Antibody mutations against the RecR Toprim domain

Our target is the Toprim domain of recombination protein RecR from Flavobacterium johnsoniae.

Target sequence: QTICVVEDIRDVMAIENTGQYKGIYHVLGGKISPIEGVGPSQLNISSLVEKVKSGKVVEIIFALSSTMEGDTTNFYIYKQIAESEIIISTIARGIS

Starting antibody Fv, numbered sequentially along each chain: VH: EVQLVQSGAEVKKPGSSVKVSCKASGYTFTSYLMSWVRQAPGQGLEWMGVINPKSGVTNYAQKFQGRVTITADESTSTAYMELSSLRSEDTAVYYCARTLKGSYWVLAYWGQGTLVTVSS VL: NFMLTQPHSVSESPGKTVTISCTRSSGNIGTGYVQWYQQRPGSAPTTVIYEDSKRPSGVPDRFSGSIDSSSNSASLTISGLKTEDEADYYCQSLDIRNNAYVFGGGTKLTVL

The two are predicted to dock like this:
Amino acid sequence: QTICVVEDIRDVMAIENTGQYKGIYHVLGGKISPIEGVGPSQLNISSLVEKVKSGKVVEIIFALSSTMEGDTTNFYIYKQIAESEIIISTIARGIS
Amino acid sequence: EVQLVQSGAEVKKPGSSVKVSCKASGYTFTSYLMSWVRQAPGQGLEWMGVINPKSGVTNYAQKFQGRVTITADESTSTAYMELSSLRSEDTAVYYCARTLKGSYWVLAYWGQGTLVTVSS
Amino acid sequence: NFMLTQPHSVSESPGKTVTISCTRSSGNIGTGYVQWYQQRPGSAPTTVIYEDSKRPSGVPDRFSGSIDSSSNSASLTISGLKTEDEADYYCQSLDIRNNAYVFGGGTKLTVL
Repeated sequence: QTICVVEDIRDVMAIENTGQYKGIYHVLGGKISPIEGVGPSQLNISSLVEKVKSGKVVEIIFALSSTMEGDTTNFYIYKQIAESEIIISTIARGIS
Repeated sequence: EVQLVQSGAEVKKPGSSVKVSCKASGYTFTSYLMSWVRQAPGQGLEWMGVINPKSGVTNYAQKFQGRVTITADESTSTAYMELSSLRSEDTAVYYCARTLKGSYWVLAYWGQGTLVTVSS
Repeated sequence: NFMLTQPHSVSESPGKTVTISCTRSSGNIGTGYVQWYQQRPGSAPTTVIYEDSKRPSGVPDRFSGSIDSSSNSASLTISGLKTEDEADYYCQSLDIRNNAYVFGGGTKLTVL
């Protein structure tokens, strides 16, 4: 199972429009943002980690924003799933 | 004891392909990721890609996308790296490296290296 | 899409302390772990520091790693320097955006 991780549902639509990805999505509902007071517990991160630890996921594709908040969110999730020994990759950058 | 034993040195002509093998022992082959890293003479280390030997899923460095193919054979506990359309700048020692348990960003065990020389 | 810059060479006397720097050109060093590898001539690399500051079993505690966010850099420090520490040292970090390993250019440590 391959899961593409995105910030919100609009990202799902953008990726679907490229026709490059045929798998399922996990929508976080935002990004970690100290300025806006958004921490990891306010996002759908624990449910993603549970999916990965179930052993059915072979690949996670991150499609988060190329910002400091996106990098912070990406790395936080990276650390939570590292013990599962899965392949982590990025969707090739096309135009949204 | 974890061991990664690679195939022997090769001499190749430009435009050809090379396939390097890496036989693993001392651990459960399918339970750990395997990366390939190269080092040109007198140069630093350059990551090429990674495979999960159980699923066959790969992730390649962008520089090598389209030229590199990494595969694994569970039955022989052997990983392979094939690099096509060789050029002289592909002359390097090629290493396989197994990840650290639970920290796949760490290359903990390395093969002895395979020298690939590309010359006319 | 970033570079890790290391000094080309460093030298120091036995018993002294040496520090090897690893500076990230863009983005935040804190959005990836830093590893350090030791490579002796003719040999494959071995890990001396992983996840910024952790030592694998068998690596002496005179090897230490640290991160300095203000200079966007990592450092490998070797105290009580021994002649056997003479080697090339590489830092490596994650490019989280591209899911790729990035290596520094390497530092040749000479023990005089």

Every structure and every change in binding here is a computer prediction, not a measurement.

Round 1. We begin in the light chain's CDR3, with N to Y at position 99. Predicted binding is sharply reduced. The asparagine hydrogen-bonds to target Y78, T90 and the backbone of S89, and rests against I88 and S89. The tyrosine variant cannot be placed reliably, so we can only infer that a bulky ring fits this polar site badly. We keep the starting design.

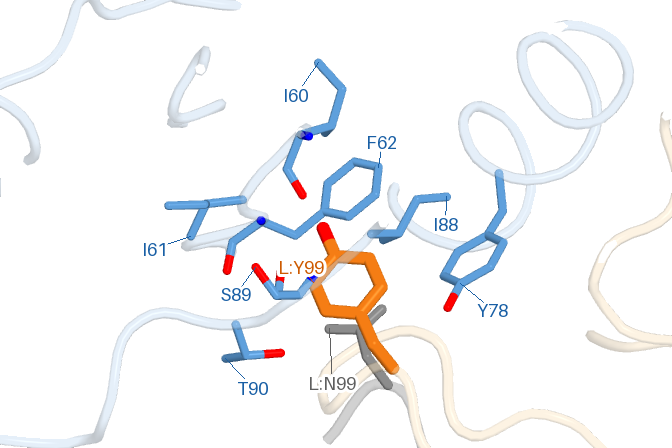
Light N to Y at position 99, overlaid on the earlier pose, with the old side chain gray, the new one orange, and target residues including Y78, S89 and T90 blue. In every panel, a dashed line is a polar contact in that particular model; the text counts only contacts that most of the models share.

Round 2. In light CDR1 we try T to S at position 31, and predicted binding is greatly reduced. The threonine lies against D71 on the target's helix. Serine keeps the hydroxyl and lacks the methyl group, so that branch may matter, although the variant's pose is too uncertain to show how. Threonine stays.

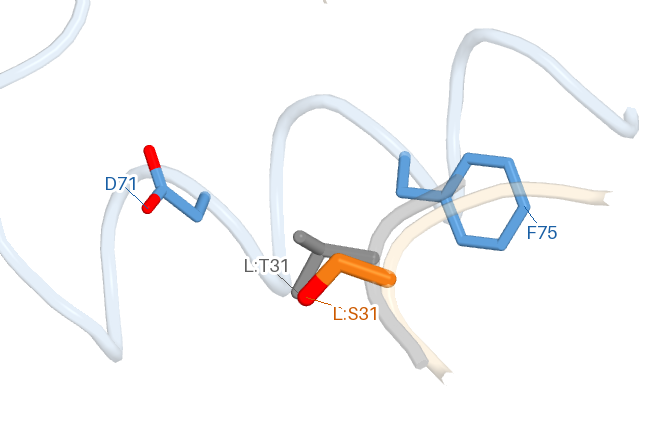
Light T to S at position 31, overlaid on the earlier pose beside target D71 and F75.

Round 3. Now to heavy CDR3, where we change T to R at position 99. Predicted binding is greatly improved. The threonine only grazes E85, in a loop of the target. Arginine lies along that glutamate, forms a salt bridge with it, and hydrogen-bonds to the target backbone at A82 and S84. A long, positive side chain seems well matched to an acidic loop with accessible carbonyls. The neighbors adjust too: heavy Y32 now meets target E85, and heavy L33 gains a backbone hydrogen bond to E85 and contact with I86. Meanwhile heavy G102 loses its bond to target E85, and heavy V57 leaves target V58. This variant becomes the running best.

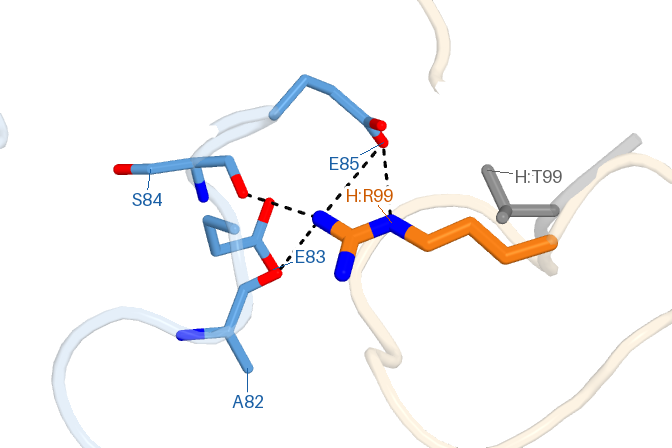
Heavy T to R at position 99, with target A82, E83, S84 and E85.

Round 4. With R to K at position 97 in light CDR3, predicted binding is reduced. The arginine touches target S66, makes a salt bridge with D71, and bonds through its backbone to T90. Lysine preserves all of this and even adds a hydrogen bond to the S66 backbone, so the contacts do not explain the loss. We retain arginine.

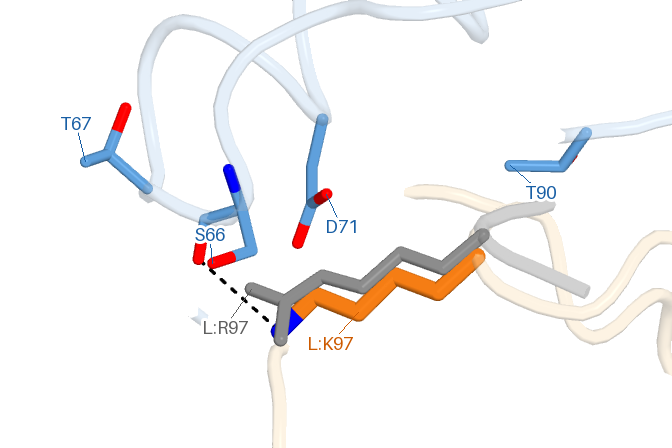
Light R to K at position 97, with target S66, T67, D71 and T90.

Round 5. We return to the light chain for N to Q at position 99, which leaves predicted binding essentially unchanged. Glutamine keeps the hydrogen bond to target Y78 and the contacts with I88 and S89, while touching T90 without bonding to it. A slightly longer amide apparently serves about as well. The running best keeps its asparagine.

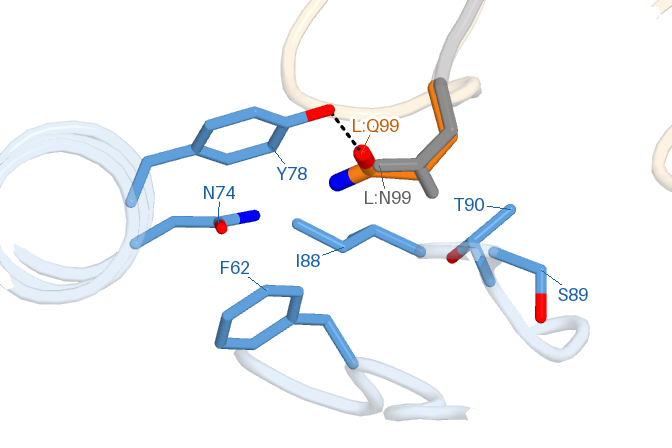
Light N to Q at position 99, near target Y78, I88, S89 and T90.

Round 6. Next comes T to V at position 31 of the light chain. Predicted binding is about the same. Valine holds threonine's contact with target D71 and also reaches F75. Set beside the serine result, this suggests that the branched shape matters more than the hydroxyl. The mutation is not carried forward.

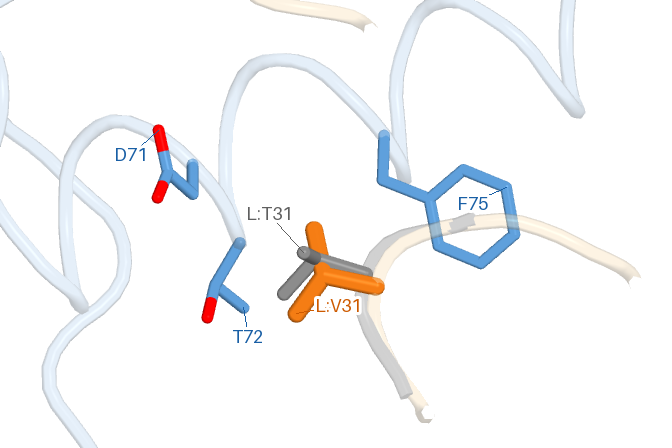
Light T to V at position 31, with target D71, T72 and F75.

Round 7. Changing I to V at position 96 in light CDR3 improves predicted binding. Both residues sit against D71, N74, F75 and Y78 on the target's helix, and both make a backbone hydrogen bond to N74. The smaller side chain may settle more comfortably there, but the contacts themselves show no difference. Light V96 joins heavy R99 in the running best.

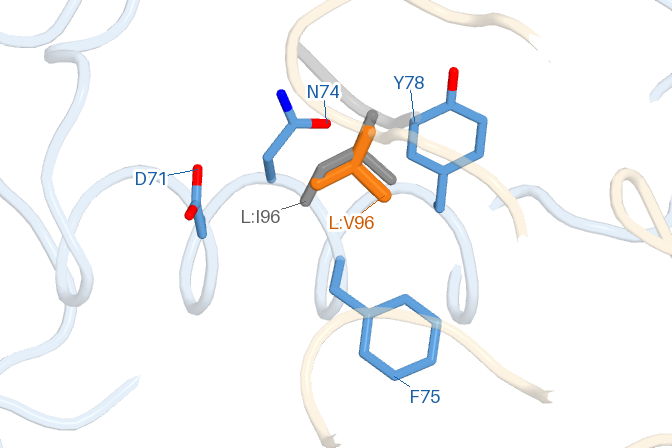
Light I to V at position 96, against target D71, N74, F75 and Y78.

Round 8. In heavy CDR2 we make I to F at position 51, with no appreciable change in predicted binding. Either residue only brushes I87 on the target's strand, so the aromatic ring appears to find no additional surface to cover. We stay with isoleucine.

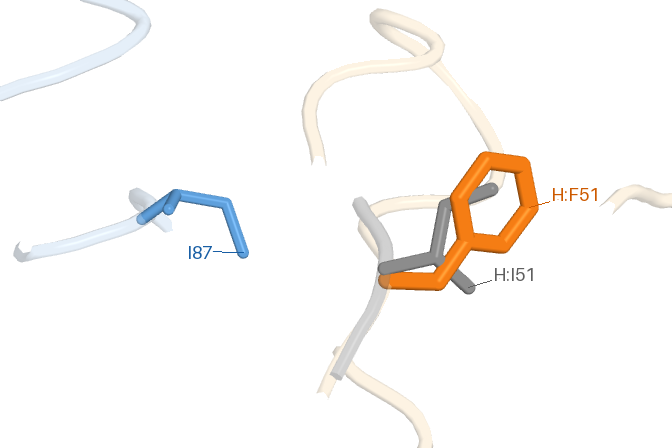
Heavy I to F at position 51, near target I87.

Round 9. Consider G to H at position 32, in light CDR1. Here predicted binding is reduced. Glycine hardly reaches target F75, whereas histidine rests against it. However, light T31 loses contact with target D71, and heavy W105 with target Y78. Making room for the ring plausibly disturbs the fit along the helix, and glycine remains.

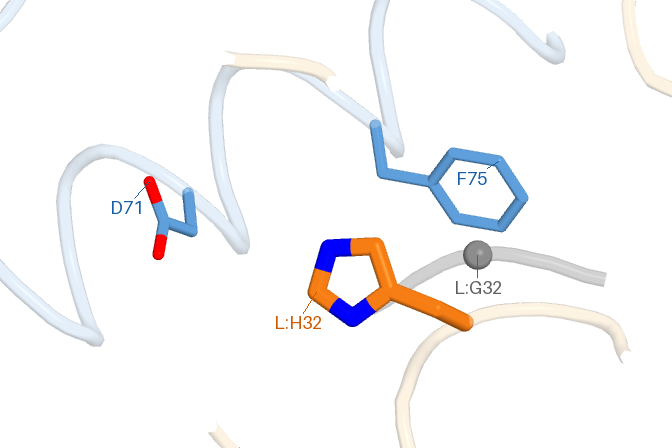
Light G to H at position 32, with target D71 and F75.

Round 10. The mutation S to E at position 31 in heavy CDR1 leaves predicted binding roughly unchanged. Both side chains have only marginal contact with target E85, which probably explains why an added negative charge matters so little. The running best stands.

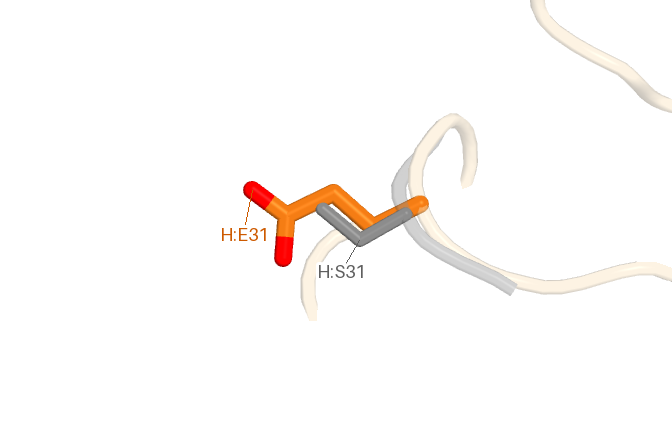
Heavy S to E at position 31, with no target residue close enough to be drawn.

Round 11. We try S to R at position 103 in heavy CDR3, and predicted binding holds about steady. Like the serine, this arginine merely skims target A82, while heavy W105 loses its contact with target Y78. Positive charge near the acidic loop seems to offer little unless it reaches a partner. We keep serine.

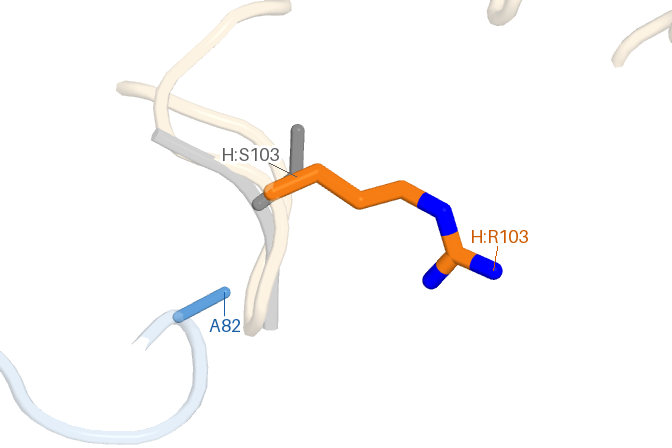
Heavy S to R at position 103, near target A82.

Round 12. Back in light CDR3, N to R at position 99 reduces predicted binding. Arginine still lies against target I88 and S89, but the asparagine's hydrogen bonds to Y78, T90 and the S89 backbone disappear. Light R97 also loses its backbone bond to target T90. Together with tyrosine and glutamine, this points to a site that prefers a modest, neutral amide. Asparagine stays.

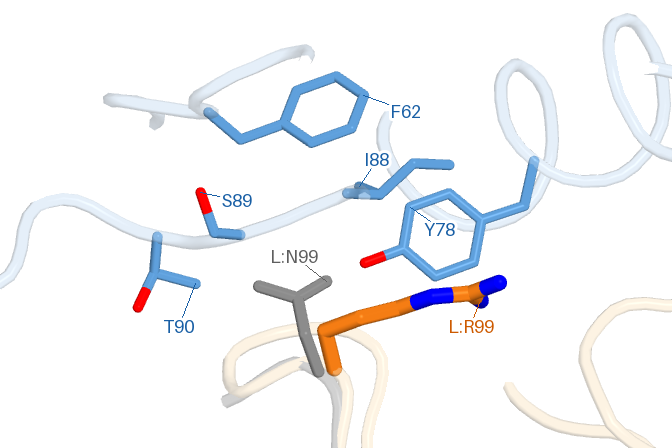
Light N to R at position 99, near target Y78, I88, S89 and T90.

Round 13. For L to H at position 33 in heavy CDR1, predicted binding is reduced. Leucine lies across target E85, I86 and I87. Histidine adds hydrogen bonds to E85 and I86 but gives up the packing against I86. Elsewhere, heavy Y32 parts from target E85, and light R97 and N99 lose their bonds to target T90. The new polar contacts may not repay those losses and the cost of shedding water. We retain leucine.

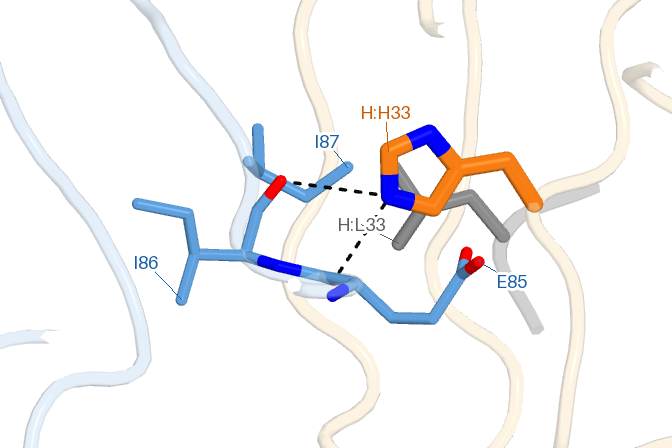
Heavy L to H at position 33, with target E85, I86 and I87.

Round 14. In the light chain we change V to R at position 96. Predicted binding is strongly reduced. Arginine still touches target N74, F75 and Y78, but loses valine's contact with D71. Its backbone now bonds to target T90 instead of N74, light R97 loses its own bond to T90, and light N99 shifts its contacts along the target's strand. The long, charged side chain likely distorts a loop that fits best with a compact residue here. Valine remains in the running best.

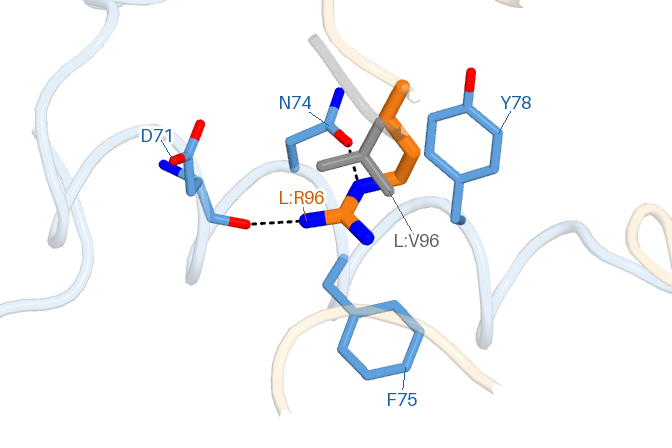
Light V to R at position 96, against target D71, N74, F75 and Y78.

Round 15. We turn to N to I at position 28 in light CDR1, and predicted binding is effectively unchanged. Asparagine scarcely meets target M68, while isoleucine settles against it. That is a reasonable hydrophobic pairing, but it brings no clear benefit, and we leave it out.

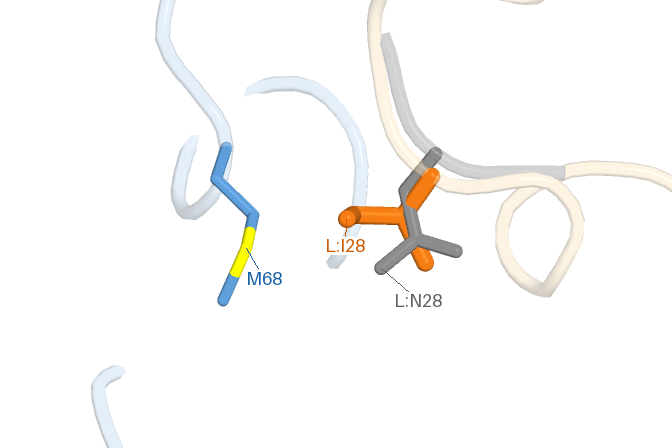
Light N to I at position 28, beside target M68.

The overall best is therefore the design from round 7, carrying heavy T to R at position 99 and light I to V at position 96. Its predicted binding is greatly improved over the start, and its interface is modelled with confidence.

Final sequence: VH: EVQLVQSGAEVKKPGSSVKVSCKASGYTFTSYLMSWVRQAPGQGLEWMGVINPKSGVTNYAQKFQGRVTITADESTSTAYMELSSLRSEDTAVYYCARRLKGSYWVLAYWGQGTLVTVSS VL: NFMLTQPHSVSESPGKTVTISCTRSSGNIGTGYVQWYQQRPGSAPTTVIYEDSKRPSGVPDRFSGSIDSSSNSASLTISGLKTEDEADYYCQSLDVRNNAYVFGGGTKLTVL

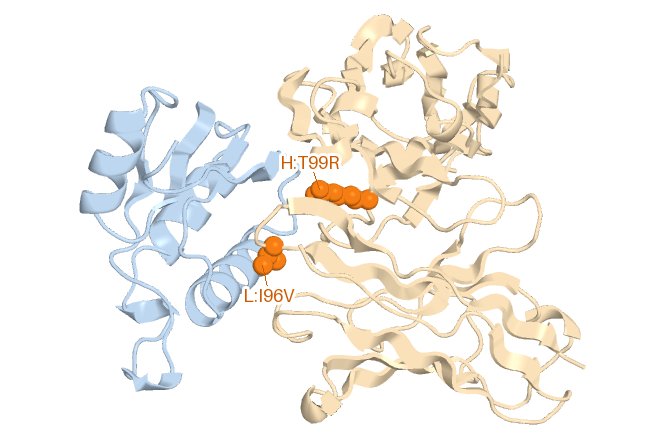
The whole final complex, with the target pale blue, the antibody pale orange, and the changed side chains, heavy R99 and light V96, as orange spheres.

So what does this target want from a binder? At its acidic loop, the predictions favor an arginine at heavy position 99 that reaches both E85 and the nearby backbone. Next to it they favor leucine over histidine at heavy 33, covering target E85 through I87. Along the target's helix, they favor a small, branched hydrophobic residue at light 96, threonine or valine at light 31, and arginine over lysine at light 97, opposite target D71. The aromatic heavy Y104, heavy W105 and light Y33 also cover this helix, although no round tests them. Between target Y78 and the strand from I88 to T90, the preference is for a neutral amide at light 99.

The predictions argue against tyrosine or arginine at that amide site, arginine at light 96, serine at light 31, and histidine in place of glycine at light 32. Mutations on the fringe mostly make little difference, and an added contact is no guarantee of better predicted binding, especially when established ones are lost along the way.